The site considered here, on a lysozyme inhibitor LprI-like N-terminal domain-containing protein, poses a problem of mixed chemistry. Its helices expose leucine and valine side chains among acidic, basic and polar neighbours, so a binder must cover nonpolar surface while accommodating groups that are otherwise well solvated. The binder examined is a 65-residue miniprotein with two helices. All structures and binding outcomes described here are computed, not measured.

Target sequence: MNKYLLIALVCVSFPTVAAKKGLDCDNLRNTLEIKDCAALTLTSAQDELLKYLTASVEHNKDDPKLVQAIDQAQQDWEVYMKAQCNAVYTQWRDGTIRNVMALDCKTQLTKERTHDIWMHFLTYTDSTPPVLPEPPKN

Starting binder sequence: QHHGKATPEEEVHAKKTIIGLLQRRIAKIQEAIAEDPDGDEEDVMAKILAILGSIEEIIELIKSQ

Structure prediction before any mutation:
Amino acid sequence: MNKYLLIALVCVSFPTVAAKKGLDCDNLRNTLEIKDCAALTLTSAQDELLKYLTASVEHNKDDPKLVQAIDQAQQDWEVYMKAQCNAVYTQWRDGTIRNVMALDCKTQLTKERTHDIWMHFLTYTDSTPPVLPEPPKN
Amino acid sequence: QHHGKATPEEEVHAKKTIIGLLQRRIAKIQEAIAEDPDGDEEDVMAKILAILGSIEEIIELIKSQ
């Protein structure tokens, strides 16, 4: 089953959910909108990380020791990221911005991780172009 | 770095690894939805679409084995 068929079925099944709210992440008006845009930004960063991880595994699939090492490193990084940003969440426990601070923590670590994945596993030591473009660090 | 052609066993291993990445992503998105039950409709929709996209990719990987 291809991606477009699944997307089409979802769209047909739930046509009433597509309503656009007044959220404009280029024109933030209050703390709630700041939080909601931070959550969307994290989702986008997580999508980008998955793209680069998948490419790293595909590119190196003839080296199963490396594939395993990439996956293990990612699992350990996920534990680290959760712990670090839980510490940020604790730091801000008395503040109205605690959720924004934790979301921004996760987003920044995720973007840094994507760049590290690209740098180590999707580039070459010579002038051969990278497998994927250099992702933004922030 | 010059990579050789992957064997059928190496192809399966890579696909299983990618399925694992997708499964962990789904679990994290589900946790995020549960931790913010009053989240904005647009944010919740983005998360649901990400889950559905990951499920489709898993299905495609299984079918290509």

In the starting complex, the binder's first helix lies across target residues L50, L53, V57 and V67, and its N-terminal loop reaches the target loop containing K61 and D62. Each mutant is made from the running best, initially this design, and compared with it.

## K28Q

For K28Q, the predicted outcome is a gain of affinity. In the binder's first helix, K28 forms a salt bridge with target E78, whereas Q28 rests against target Q46. The pose shifts: binder R24 now packs against E78, and binder R25 gains a hydrogen bond to Q46. Binder D40 moves away from the like charge of target D36, although binder L22 loses contact with target L50. The benefit plausibly comes from better seating of the two arginines. K28Q is carried forward.

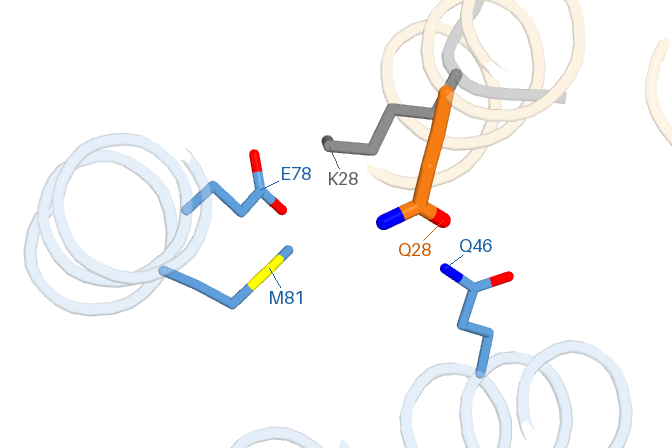
K28Q with target Q46, E78 and M81; in the close-ups, the old side chain is gray, the new one orange and target residues blue. Only one of the repeated predictions is pictured each time, with dashes for its possible hydrogen bonds; the text follows the consensus of the predictions, so the two can differ.

## R25Y

Adding R25Y to the binder should make binding weaker. Binder R25 forms a salt bridge with target D47 and a hydrogen bond with Q46, while lying against L50. Tyrosine touches the same residues but makes neither polar interaction, and as the pose shifts, a salt bridge between binder D40 and target K20 also disappears. Aromatic packing appears to be a poor substitute for a positive charge beside this aspartate. R25 is retained.

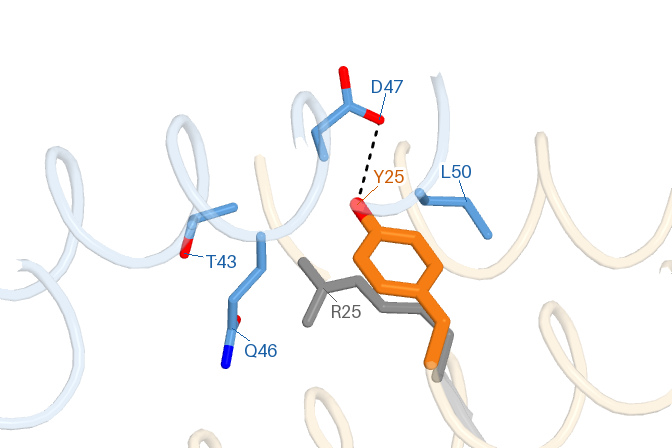
R25Y with target T43, Q46, D47 and L50.

## S54L

S54L, in the binder's second helix, is predicted to strengthen binding. Serine has no persistent target contact, and leucine only grazes target L50, but binder L22 regains its packing against that residue. The effect may therefore be partly indirect, with a nonpolar, helix-favoring side chain supporting the neighbouring hydrophobic contact. The mutation is kept, making K28Q/S54L the running best.

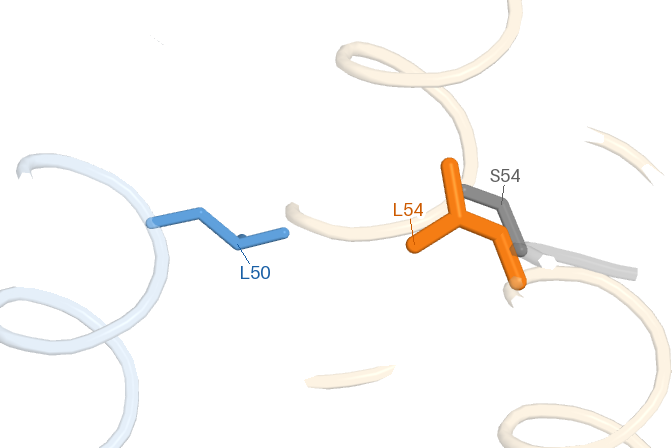
S54L with target L50.

## L21Q

Once L21Q is made, the modelled interaction is about as strong as in the running best. Leucine, midway along the first helix, packs against target L53; glutamine keeps this contact and adds a hydrogen bond to target D71. The new bond may only repay the cost of removing an amide from water. L21 stays.

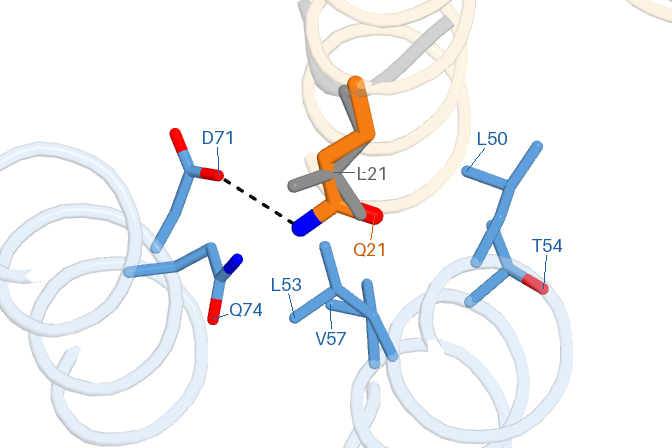
L21Q with target L50, L53, T54, V57, D71 and Q74.

## H3N

According to the structural model, H3N leaves binding essentially unaffected. The loop histidine lies against target H59, N60 and D62 and hydrogen-bonds to the latter two, whereas asparagine merely brushes D62. That these contacts can be lost so cheaply suggests that they contribute little net stability. The mutation is not kept.

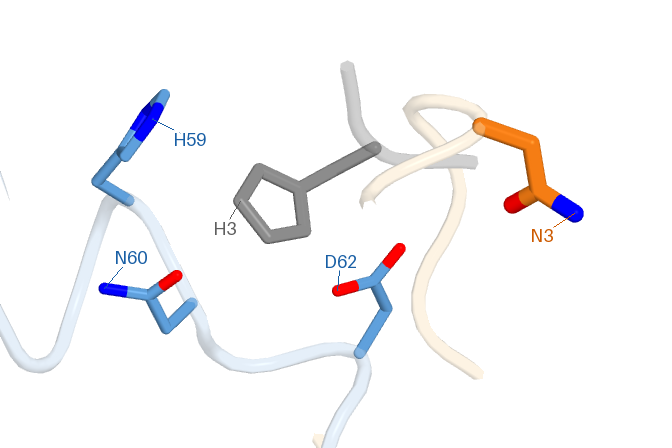
H3N with target H59, N60 and D62.

## H13F

For H13F, the prediction is no appreciable change in affinity. Histidine in the first helix covers target P64 and V67, and phenylalanine does the same while also reaching Q68. Either ring seems adequate for this small nonpolar patch, and H13 remains.

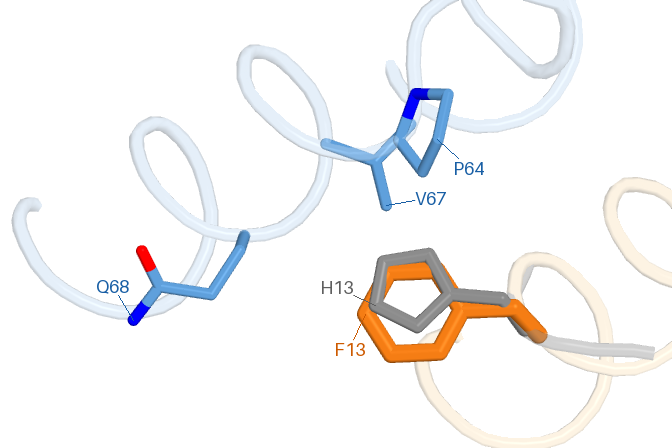
H13F with target P64, V67 and Q68.

## K5H

Introducing K5H should make little difference to binding. Lysine and histidine both make only glancing contact with target D62 from the binder's N-terminal loop. Since the lysine forms no salt bridge there, removing its charge presumably sacrifices little. The running best is unchanged.

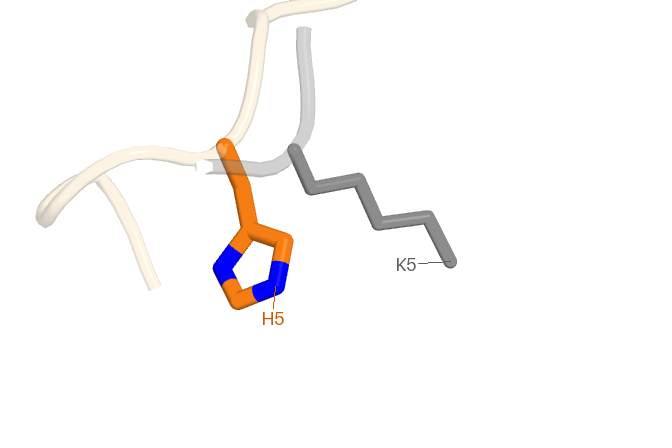
K5H, with no target residue near enough to be drawn.

## I18T

I18T, in the first helix, is expected to leave binding as it is. Isoleucine spans target T54, V57 and E58, while the smaller threonine reaches only T54. Binder L21 gains contact with target T54, which may offset the reduced coverage. I18 is retained.

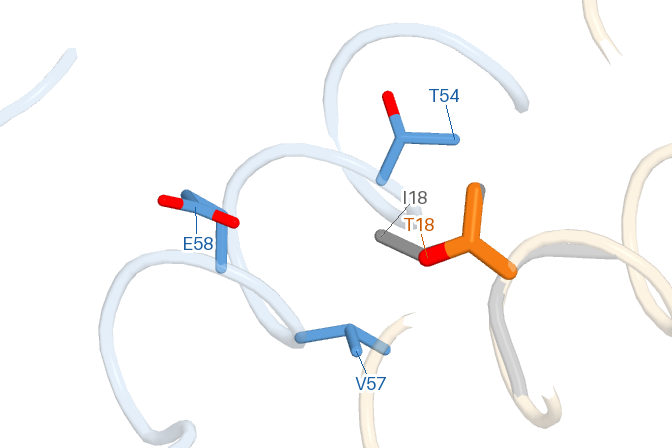
I18T with target T54, V57 and E58.

## H2S

With H2S in place, predicted binding is preserved. Histidine rests on target Y124; serine gives up this contact and lightly touches target D62 instead. Contact between rings so near the binder's terminus may be too mobile to matter much. The mutation is not carried forward.

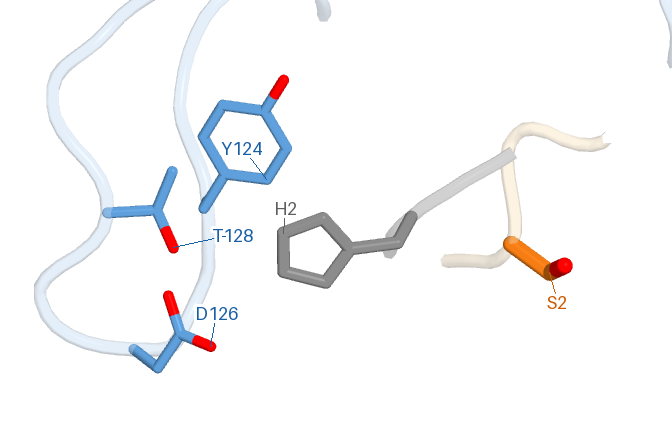
H2S with target Y124, D126 and T128.

## Q28F

In the model, Q28F has no clear effect on binding. Glutamine contacts target Q46, and phenylalanine extends this to target L42 and M81, both suitable partners for a nonpolar ring. However, binder R25 loses its hydrogen bond to Q46, and the two changes may cancel. Q28 stays.

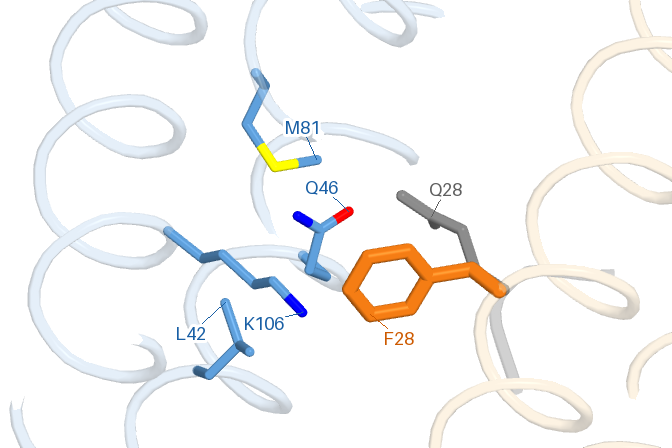
Q28F with target L42, Q46, M81 and K106.

## E10Q

The computed outcome for E10Q is essentially unchanged affinity. Near the start of the first helix, both side chains lie against target D62 and P64, and glutamine adds a hydrogen bond to the D62 backbone. Competition from water may leave that bond with little net value. E10 is retained.

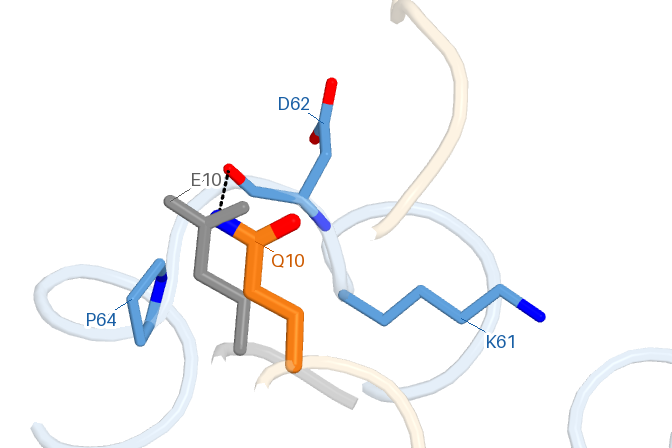
E10Q with target K61, D62 and P64.

## Q1L

Adding Q1L should leave binding much the same. The binder's first residue only skims target Y124 as glutamine and has no lasting contact as leucine, so the added nonpolar surface apparently finds no partner. The running best stands.

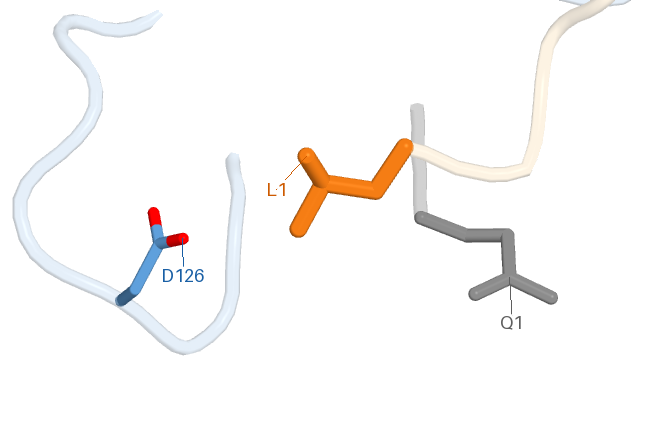
Q1L with target D126, the old binder superimposed on the new pose.

## E10S

E10S in the binder is predicted to leave affinity where it is. Serine keeps glutamate's contact with target P64, loses that with D62 and hydrogen-bonds to the backbone of target K61. Nearby, binder H13 gains contact with target Q68, while binder E11 loses its salt bridge to K61. These exchanges seem to balance, and the mutation is not kept.

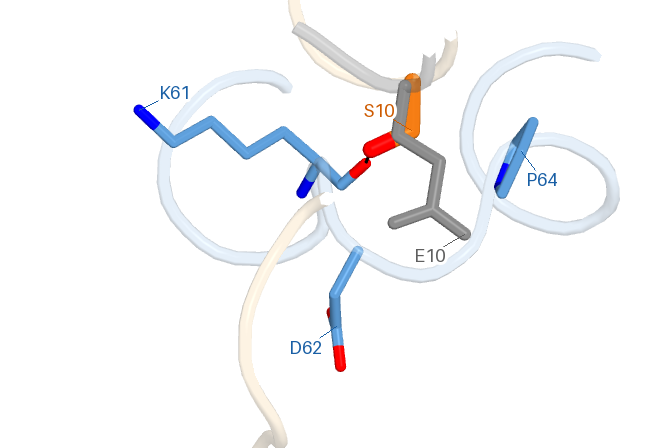
E10S with target K61, D62 and P64.

## Q28S

Once Q28S is made, the computed interaction remains comparable to that of the running best. Serine loses glutamine's packing against target Q46 and establishes no stable replacement. This suggests that the earlier gain from K28Q owes more to removing lysine than to any particular glutamine contact. Q28 remains.

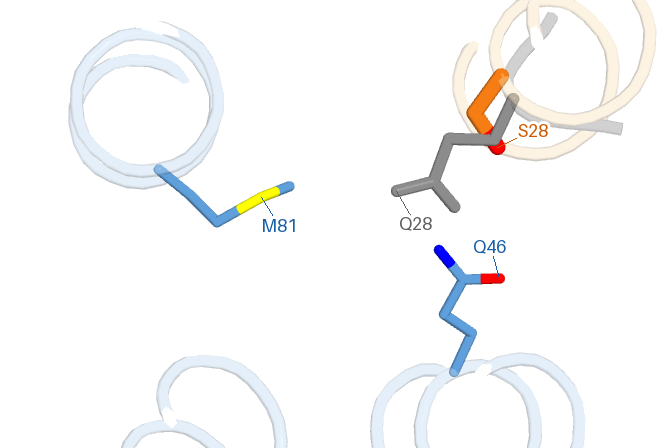
Q28S with target Q46 and M81.

## S64N

According to the model, S64N leaves binding unaffected. Neither serine nor asparagine engages the target consistently from the end of the second helix, so this polar exchange probably has little to act on. It is not carried forward.

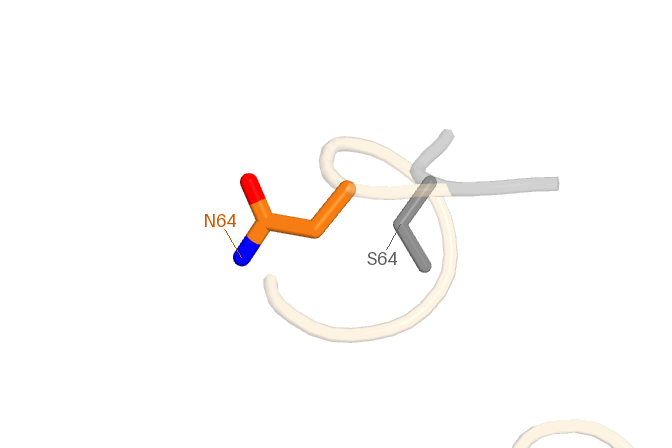
S64N, with no target residue near enough to be drawn.

## E10M

For E10M, predicted affinity is about the same. Methionine lies against target D62 and P64, just as glutamate does. Together with the glutamine and serine mutants, this suggests that binder position 10 has no strong preference in charge or size. E10 stays.

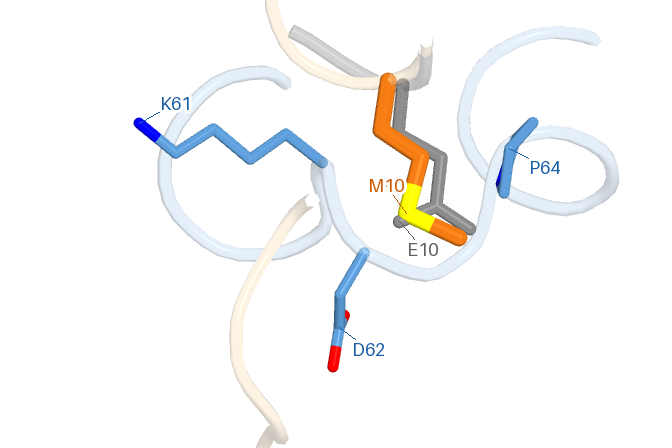
E10M with target K61, D62 and P64.

## Q1M

Introducing Q1M should make binding neither tighter nor weaker. Methionine, like glutamine, scarcely reaches target Y124. Binder H3 loses its packing against target H59 and N60 and its hydrogen bond to D62, consistent with the indication from H3N that these contacts are dispensable. Q1 is retained.

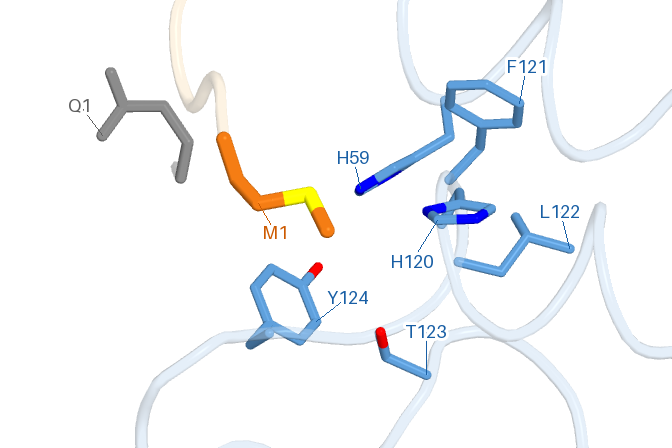
Q1M with target H59, H120, F121, L122, T123 and Y124.

## E42K

E42K, a charge reversal in the second helix, is expected to leave binding unchanged. Glutamate has marginal contact with target K21, and lysine with target K20. These charges are probably too loosely associated for attraction or repulsion to count. The mutation is not kept.

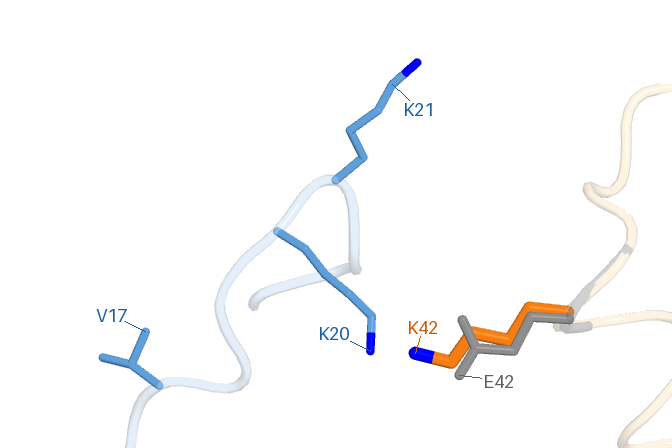
E42K with target V17, K20 and K21.

## G4E

With G4E made, modelled binding is preserved. Both residues hydrogen-bond to target D62 through the binder's backbone, which likely explains why the added side chain is tolerated. Binder E11 also approaches the like charge of target E58, as in several other neutral mutants, without an evident penalty. G4 remains.

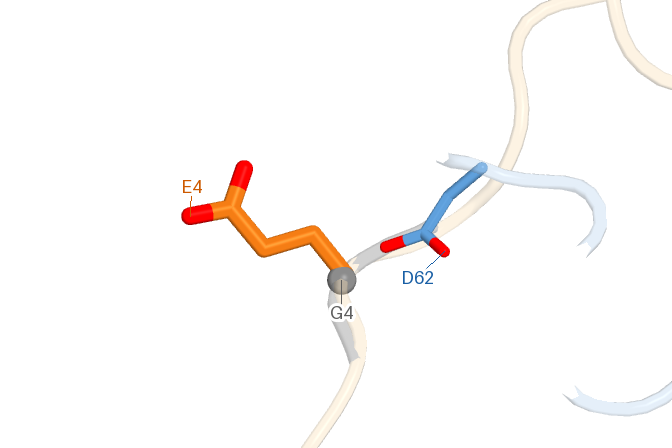
G4E with target D62.

## The resulting design

The best design overall is K28Q/S54L, which is predicted to bind far better than the starting design.

Final binder sequence: QHHGKATPEEEVHAKKTIIGLLQRRIAQIQEAIAEDPDGDEEDVMAKILAILGLIEEIIELIKSQ

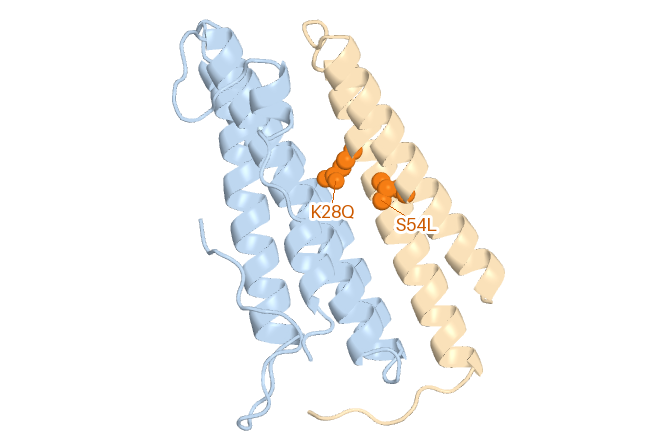
The whole final complex, with the target pale blue, the binder pale orange and the side chains that differ from the start shown as orange spheres.

The predictions favor an interface carried by the binder's first helix. At its centre, binder T17, I18, L21 and L22 cover target L50, L53, T54, V57 and V67, although threonine at position 18 and glutamine at 21 are each tolerated. Leucine is preferred to serine at binder position 54, perhaps because it supports the contact of L22 with target L50. Flanking this patch, binder R24 pairs with target D71 and E78, and binder R25 with target D47 and Q46. Of these two arginines, only R25 is tested by mutation, and the result points to a positively charged hydrogen-bond donor there.

The choices to avoid, on these predictions, are tyrosine at binder position 25 and lysine at 28, even though that lysine forms a salt bridge. Uncharged residues as different as glutamine, serine and phenylalanine serve about equally at 28. Changes in the N-terminal loop, at positions 10 and 13, and at peripheral positions 42 and 64 make little predicted difference, even when they add contacts. The favored binder thus keeps the central nonpolar patch covered, sets arginines against the acidic residues on either side, and leaves position 28 uncharged.